# Editing a minibinder against ribosomal protein uS9

The starting design was a 94-residue helical minibinder that lay against small ribosomal subunit protein uS9 with its second and third helices.

Target: MADVQTQAVGRRKEATARVRVREGNGQITVNGRPISEVFGGQIFQKKYQLPFEVTRTLGKFTASIKVEGGGSISRLDAIVHGLSRSLAKMNEEYHQLLKRRGLLTRDPRVKERRKYGLAHKARAKKQSPKR

Starting binder: GFRRVIRLLRRLLRRLRRRVRRRGRGRRSNDLMAFVDEFEREVDRIERMAEEDEEEVRERLKTLVDWIDALAKDIGPPDPEEERIIEELKRELQ

A model of the two together, with the target as the first chain:
């Protein structure tokens, strides 16, 4: 086996997703069901495919996901976070690609990096505390 | 910069919100509205990103346009004005 199974936990609000990823045929299951049956619609598909699009690995991995808590949207986001973290553990290149796209952070909010970069040019309404 | 892109995204999301409201109520409409809310927040976050992260901002904007395009299709029949705005956004972000 060239690759091993990786696993990670993704979280969003009340939702927790336990994700296992290994090389395979692209099948993703959520609580024992195909992900497309659990999350129907083009926007859902775009969101859960994004980690694989970013790493250019669509169709290369099989994932098994157990998700609980939250509603549909937060479960989806937890799954995306867990998939991203699991892929990042496999390969440093994947890690850098996913980090650059903001997919490894639990909170998708972009923290302010420099006061002058935003306030000077874009005129932010209020600054948020850095977390 | 990206000021025009941000304006177009907000205009587009305002239009999508109105269309979701016209679909009526239910779990699907609640999910669609939650995506509109999420994408509005993402626009706000991107607007606050540092100027030196231009390449990262462009990539996140491209992803957001892709998501909004998909959302528009899930809401229902195409709206020509939305389609025009989406195409303009794609050209601007090339």
């Amino acid at each position: 086996m060239a690759d091993v199974q990786t696993q990670a936990v993704g979280r969003r609000k009340e939702a927790t997703a336990r994700v296992r990823v290994r090389e395979g045929n692209g099948q993703i299951t959520v609580n024992g069901r195909p992900i497309s049956e659990v999350f129907g619609g083009q926007i859902f598909q775009k969101k859960y495919q994004l980690p694989f699009e970013v790493t250019r690995t669509l169709g290369k991995f099989t994932a098994s996901i157990k998700v609980e808590g939250g509603g549909s949207i937060s479960r989806l986001d937890a799954i995306v976070h867990g998939l991203s973290r699991s892929l990042a553990k496999m390969n440093e290149e994947y890690h850098q690609l996913l980090k650059r796209r903001g997919l490894l952070t639990r909170d998708p909010r972009v923290k302010e990096r420099r006061k002058y970069g935003l306030a000077h040019k874009a005129r932010a309404k209020k600054q948020s505390p850095k977390r | 910069g990206f000021r025009r892109v941000i304006r177009l995204l907000r205009r587009l999301l305002r239009r999508l919100r109105r269309r979701v409201r016209r679909r009526g109520r239910g779990r699907r409409s609640n999910d669609l509205m939650a995506f509109v809310d999420e994408f509005e927040r993402e626009v706000d976050r991107i607007e606050r990103m540092a100027e030196e992260d231009e390449e990262e901002v462009r990539e996140r904007l491209k992803t957001l346009v892709d998501w909004i395009d998909a959302l528009a299709k899930d809401i229902g029949p195409p709206d020509p004005e939305e389609e025009r705005i989406i195409e303009e956004l794609k050209r601007e972000l090339q």

On helix 2, the binder's Phe35 nestled among target Ile43, Phe44, Lys47, Ile73 and Leu76, while its Glu38 formed a salt bridge with target Lys47. On helix 3, Trp67 covered target Ile43, Lys46, Lys47 and Leu50, and Asp74 hydrogen-bonded to the target backbone at Gln42 and Ile43.

All structures and outcomes here come from computation, not from measurement. Each round edited the current lead, initially the starting design.

## Round 1: E56F and A70T

Set against the current lead, the E56F/A70T variant was far inferior in predicted binding. Phe56 reached target Arg100, Arg101 and Gly102, which glutamate had mostly missed, and Thr70 kept alanine's neighbours. However, the binder shifted, and Glu38 traded target Lys47 for Arg12. Either larger side chain may have displaced it.

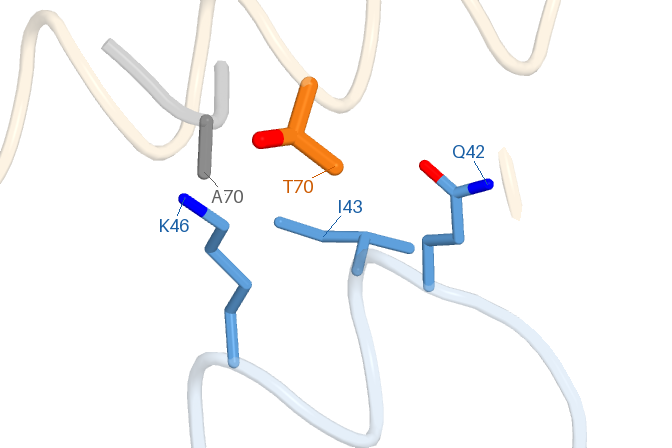
A70T beside target Gln42, Ile43 and Lys46, with the old side chain gray, the new one orange and target residues blue. These views use one predicted model apiece and draw its polar contacts as dashes; a bond that most other predictions lack is treated as absent in the text.

## Round 2: F35W, E38H and M49I

In models of the complex, F35W/E38H/M49I bound much less favorably. Trp35 retained phenylalanine's partners and Ile49 reached target Arg109, but His38 gave up the salt bridge to target Lys47 and leaned on Ile73. The binder moved, perhaps to accommodate the new rings.

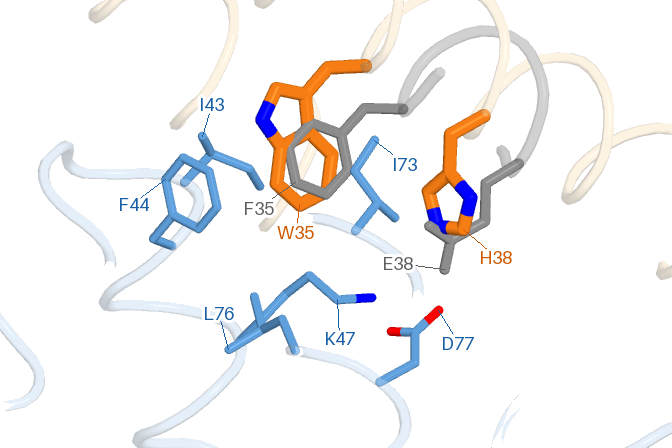
F35W and E38H near target Phe44, Lys47, Ile73 and Asp77.

## Round 3: R27T and F35Q

R27T/F35Q was predicted to be a far weaker binder, and could not be placed reliably. Arg27 had made no lasting contact, so the likelier cause was putting polar glutamine into the largely hydrophobic site of Phe35.

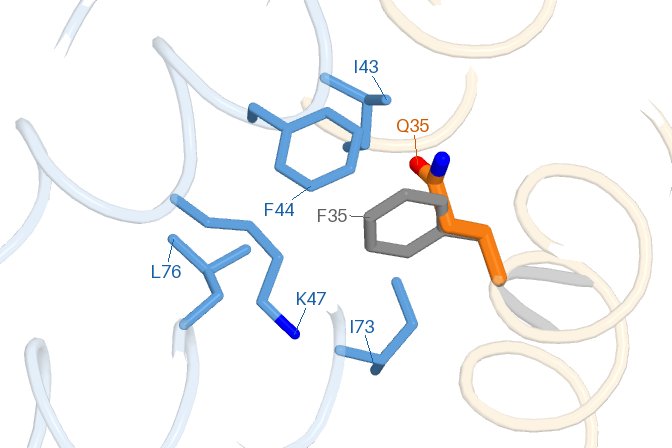
F35Q overlaid on the earlier pose, among target Ile43, Phe44, Ile73 and Leu76.

## Round 4: F39H and D74T

Introducing F39H and D74T sharply lowered predicted binding and left the binder's position uncertain. Histidine is more polar than the Phe39 that had touched target Ile43, and threonine lacks the carboxylate that suited Asp74 to the target backbone. Either could have mattered.

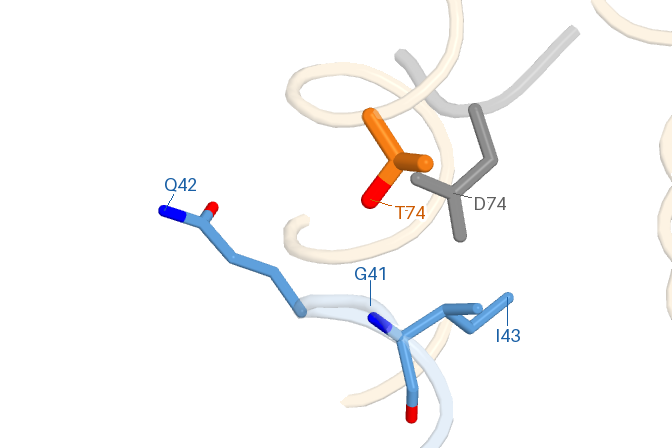
D74T beside target Gly41, Gln42 and Ile43.

## Round 5: M49L and T63Y

Modelled binding deteriorated greatly after M49L and T63Y. Position 49 stayed clear of the target. Tyr63 kept threonine's hydrogen bond to target Arg101 but lost Leu50. The binder shifted and Glu38 parted from target Lys47, suggesting that the ring was too bulky.

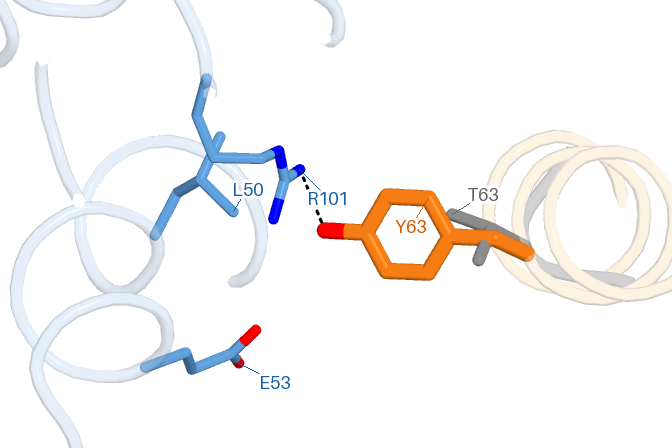
T63Y near target Leu50, Glu53 and Arg101, with the old binder overlaid on the new pose.

## Round 6: E42L, M49L and A70Y

The E42L/M49L/A70Y variant was expected to associate far less readily. Neither leucine engaged the target. Tyr70 exchanged target Gln42 for Lys46, the binder moved, and the Glu38 salt bridge broke. Together with round 1, this hinted that position 70 had little spare room.

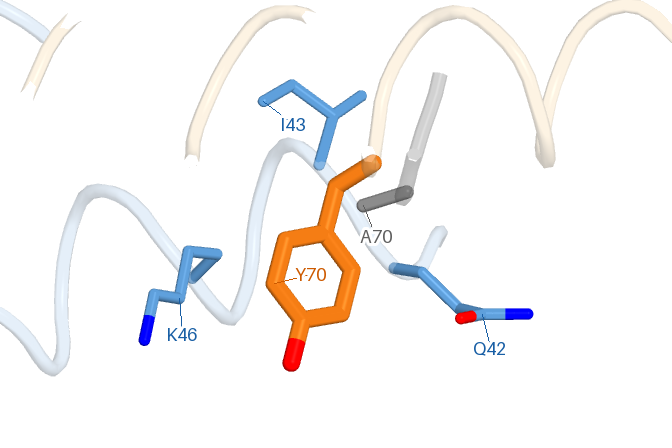
A70Y beside target Gln42, Ile43 and Lys46.

## Round 7: F39Y, R45N and E47D

Compared with the current lead, F39Y/R45N/E47D proved far inferior in modelled binding. Tyr39 still touched target Ile43, and Asp47 remained outside the interface. Arg45 had rested on target Pro108 and Arg109, whereas the shorter asparagine only grazed Arg109. Phe35 also lost target Leu76, so several small losses may have added up.

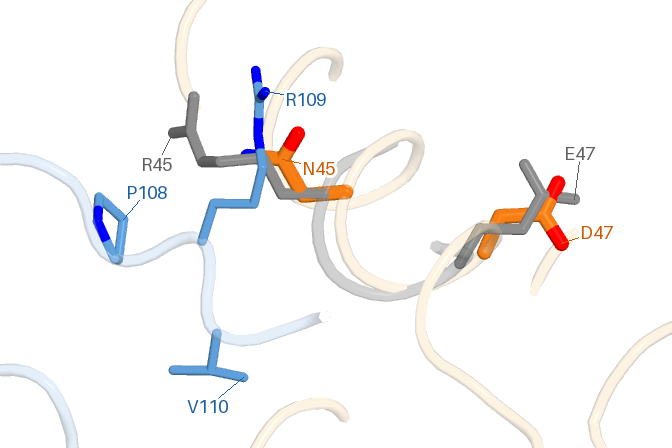
R45N and E47D with target Pro108, Arg109 and Val110.

## Round 8: F35I and V57T

In the computed complex, F35I/V57T bound less favorably. Position 57 made no lasting contact before or after. Ile35 held target Ile43, Phe44 and Ile73 but lost Lys47 and Leu76, probably because it could not span the site as the ring had.

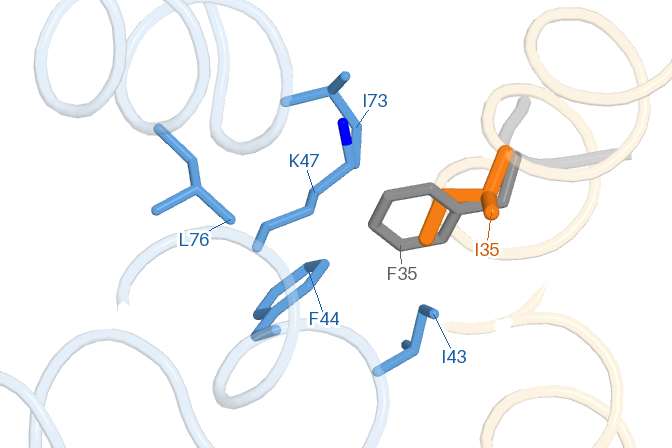
F35I among target Ile43, Phe44, Lys47, Ile73 and Leu76.

## Round 9: E59L and W67L

E59L/W67L was predicted to be a stronger binder, and became the current lead. Leu59 lay against target Arg101, as glutamate had. Leu67 released target Leu50 but kept Ile43, Lys46 and Lys47.

New contacts appeared nearby: Arg60 met target Arg101, while Asp66 and Ala70 met target Lys46. Removing the bulky indole may have let helix 3 settle, and leucine may suit the hydrocarbon stem of arginine, but the two contributions could not be separated.

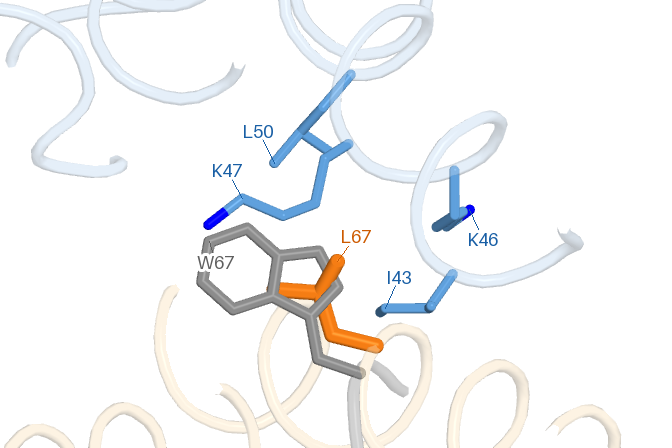
W67L beside target Ile43, Lys46, Lys47 and Leu50.

## Round 10: E51G and L59R

Introducing E51G and L59R lowered predicted binding. Gly51 lost the hydrogen bonds that this loop glutamate had made in the current lead to the backbone of target Lys130 and Arg131. Arg59 still touched target Arg101 but brought like charges together, a plausible reason for the binder's shift.

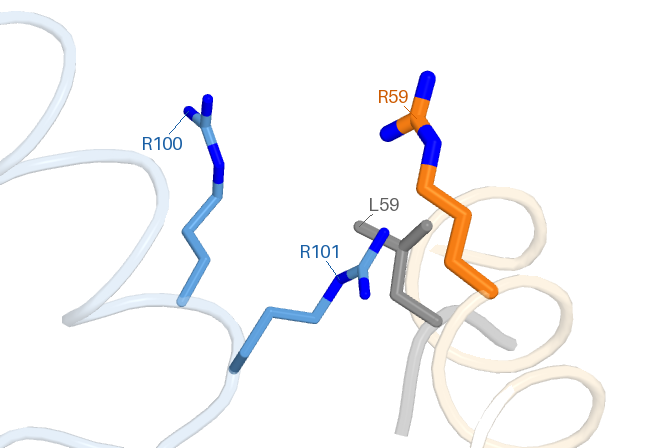
L59R near target Arg100 and Arg101.

## Round 11: E47Y, E51S and R60E

Computed binding declined after E47Y, E51S and R60E. Tyr47 found no partner, and Ser51 let go of the target's tail. Glu60 lost both arginine's hydrogen bond to the backbone of target Arg100 and its contact with Arg101. A complementary charge apparently could not replace arginine's reach and hydrogen-bond donors.

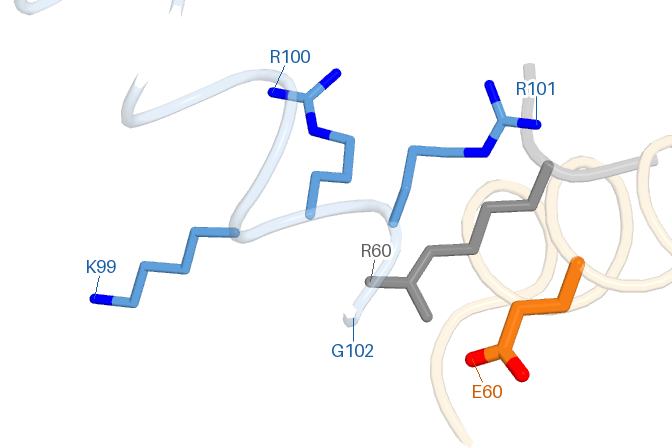
R60E near target Lys99, Arg100, Arg101 and Gly102.

## Round 12: E38W, R48M and D74L

The E38W/R48M/D74L variant was predicted to associate much less readily, with no dependable placement. Arg48 had been outside the interface. The other edits put hydrophobic groups where Glu38 had paired with target Lys47 and Asp74 with the target backbone, probably leaving those polar partners unsatisfied.

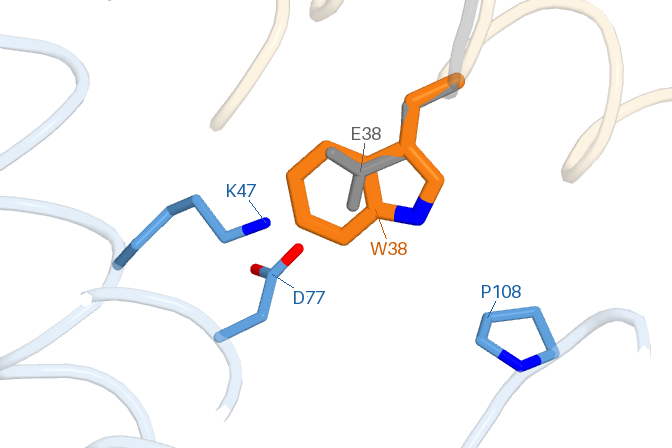
E38W overlaid on the earlier pose, near target Lys47, Asp77 and Pro108.

## Round 13: F39L, L59K and L67A

Against the current lead, F39L/L59K/L67A was far inferior in computed binding, and its position was unresolved. Leu39 and Ala67 offered less surface to cover target Ile43, while Lys59 would bring positive charge toward target Arg101. The gain in round 9 evidently did not mean that smaller was always better.

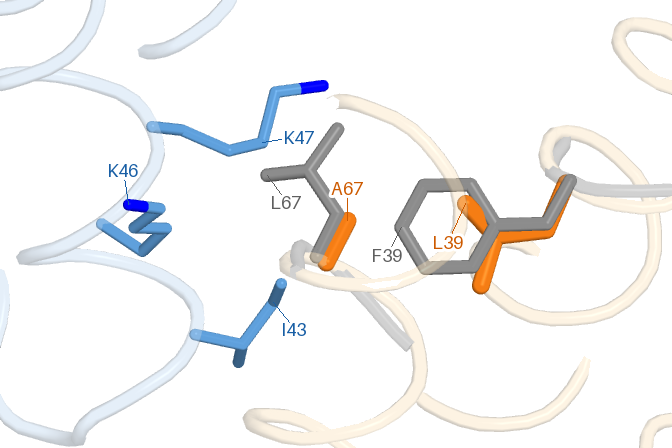
L67A and F39L overlaid on the earlier pose, beside target Ile43, Lys46 and Lys47.

## Round 14: F35L, E51D and R60F

In the models, F35L/E51D/R60F bound far less favorably and had no trustworthy pose. The edits removed the Phe35 ring, shortened the loop residue that had reached the target's tail, and took away the side chain that had hydrogen-bonded to target Arg100. Their individual costs remained unknown.

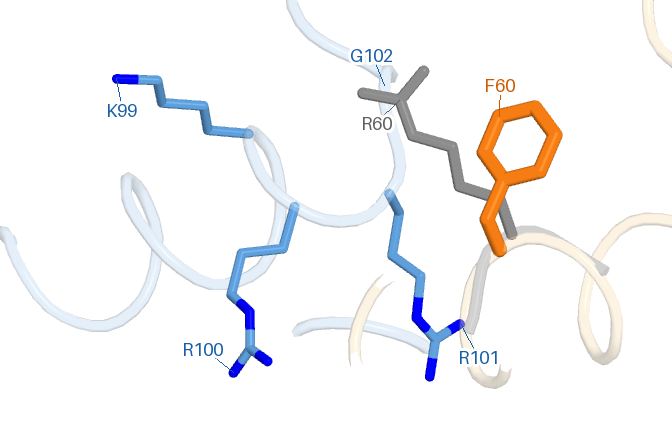
R60F overlaid on the earlier pose, near target Arg100, Arg101 and Gly102.

## Round 15: F35Y, R48Y and L59F

F35Y/R48Y/L59F was a much weaker binder in the predictions. Tyr48 stayed clear and Phe59 still touched target Arg101, but Tyr35 lost target Leu76. The binder shifted, separating Leu67 from target Lys47 and Leu71 from target Ile43. The added hydroxyl or the bulkier residue 59 may have disturbed the fit.

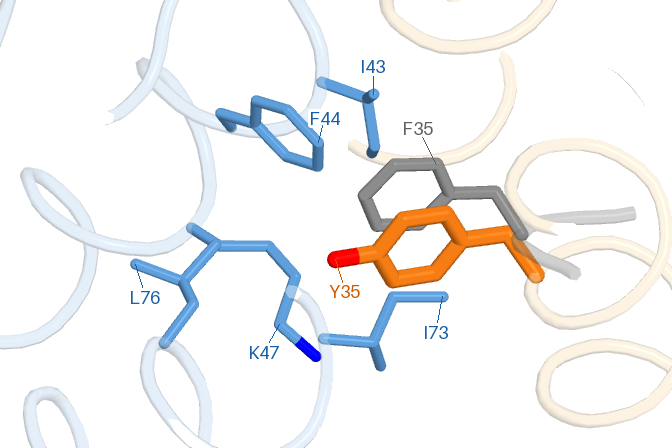
F35Y among target Ile43, Phe44, Lys47, Ile73 and Leu76.

## Round 16: E38Q, T63D and D66G

Introducing E38Q, T63D and D66G raised predicted binding, and all were carried into the current lead. Glu38 had paired with target Lys47 at the price of sitting near the negative Asp77. Neutral Gln38 hydrogen-bonded to both, since an amide can accept and donate.

Asp63 kept its contact with target Leu50 and turned threonine's hydrogen bond with target Arg101 into a salt bridge. Gly66 surrendered a salt bridge to target Lys46, so the gains at 38 and 63 plausibly outweighed that loss.

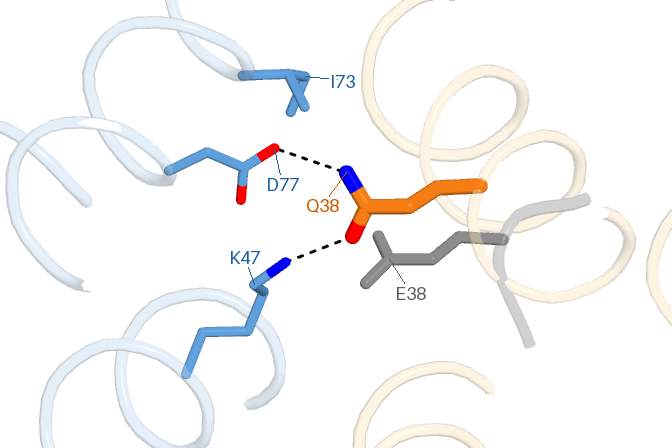
E38Q near target Lys47, Ile73 and Asp77.

## Round 17: L67T and D74Q

Modelled binding worsened after L67T and D74Q. Thr67 kept leucine's partners and Gln74 kept the backbone hydrogen bonds, although Gln74 no longer rested on target Gln42 and Leu71 lost target Ile43. These modest changes only partly explained the result; reduced hydrophobic surface and the missing charge may have contributed.

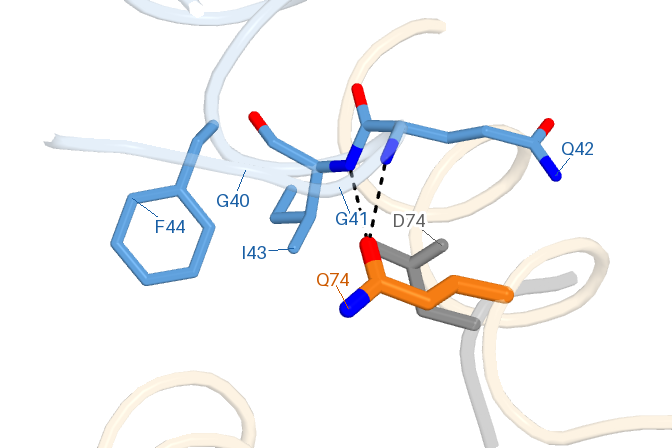
D74Q beside target Gly41, Gln42 and Ile43.

## The final design

The best design came from round 16 and combined E38Q, E59L, T63D, D66G and W67L. Its predicted binding was far better than that of the start, with a confidently modelled interface.

Final binder: GFRRVIRLLRRLLRRLRRRVRRRGRGRRSNDLMAFVDQFEREVDRIERMAEEDEEEVRLRLKDLVGLIDALAKDIGPPDPEEERIIEELKRELQ

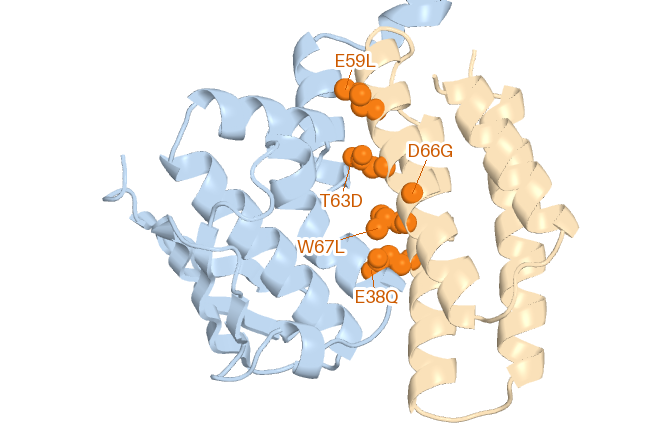
The final complex, with the target pale blue, the binder pale orange and the changed side chains as orange spheres.

## What this target wants from a binder

Because edits came in groups, each positional preference was an inference. The predictions favored a hydrophobic centre around target Ile43, with the binder supplying phenylalanine at 35 and 39, leucine at 67 and a small alanine at 70. Every variant replacing Phe35 fared worse, even those with other aromatics.

Around that centre, they favored polar groups matched to their neighbours: Gln38 between target Lys47 and Asp77, Asp74 against the backbone of target Gln42 and Ile43, and Glu51 toward the target's basic tail, where it finally paired with Arg123. Target Arg101 was best served by the binder's Leu59, Arg60 and Asp63 together.

The predictions disfavored positive charge at binder position 59, rings at 38, 63 or 70, and side chains smaller than leucine at 67. New contacts seemed to help only when the rest of the interface stayed seated.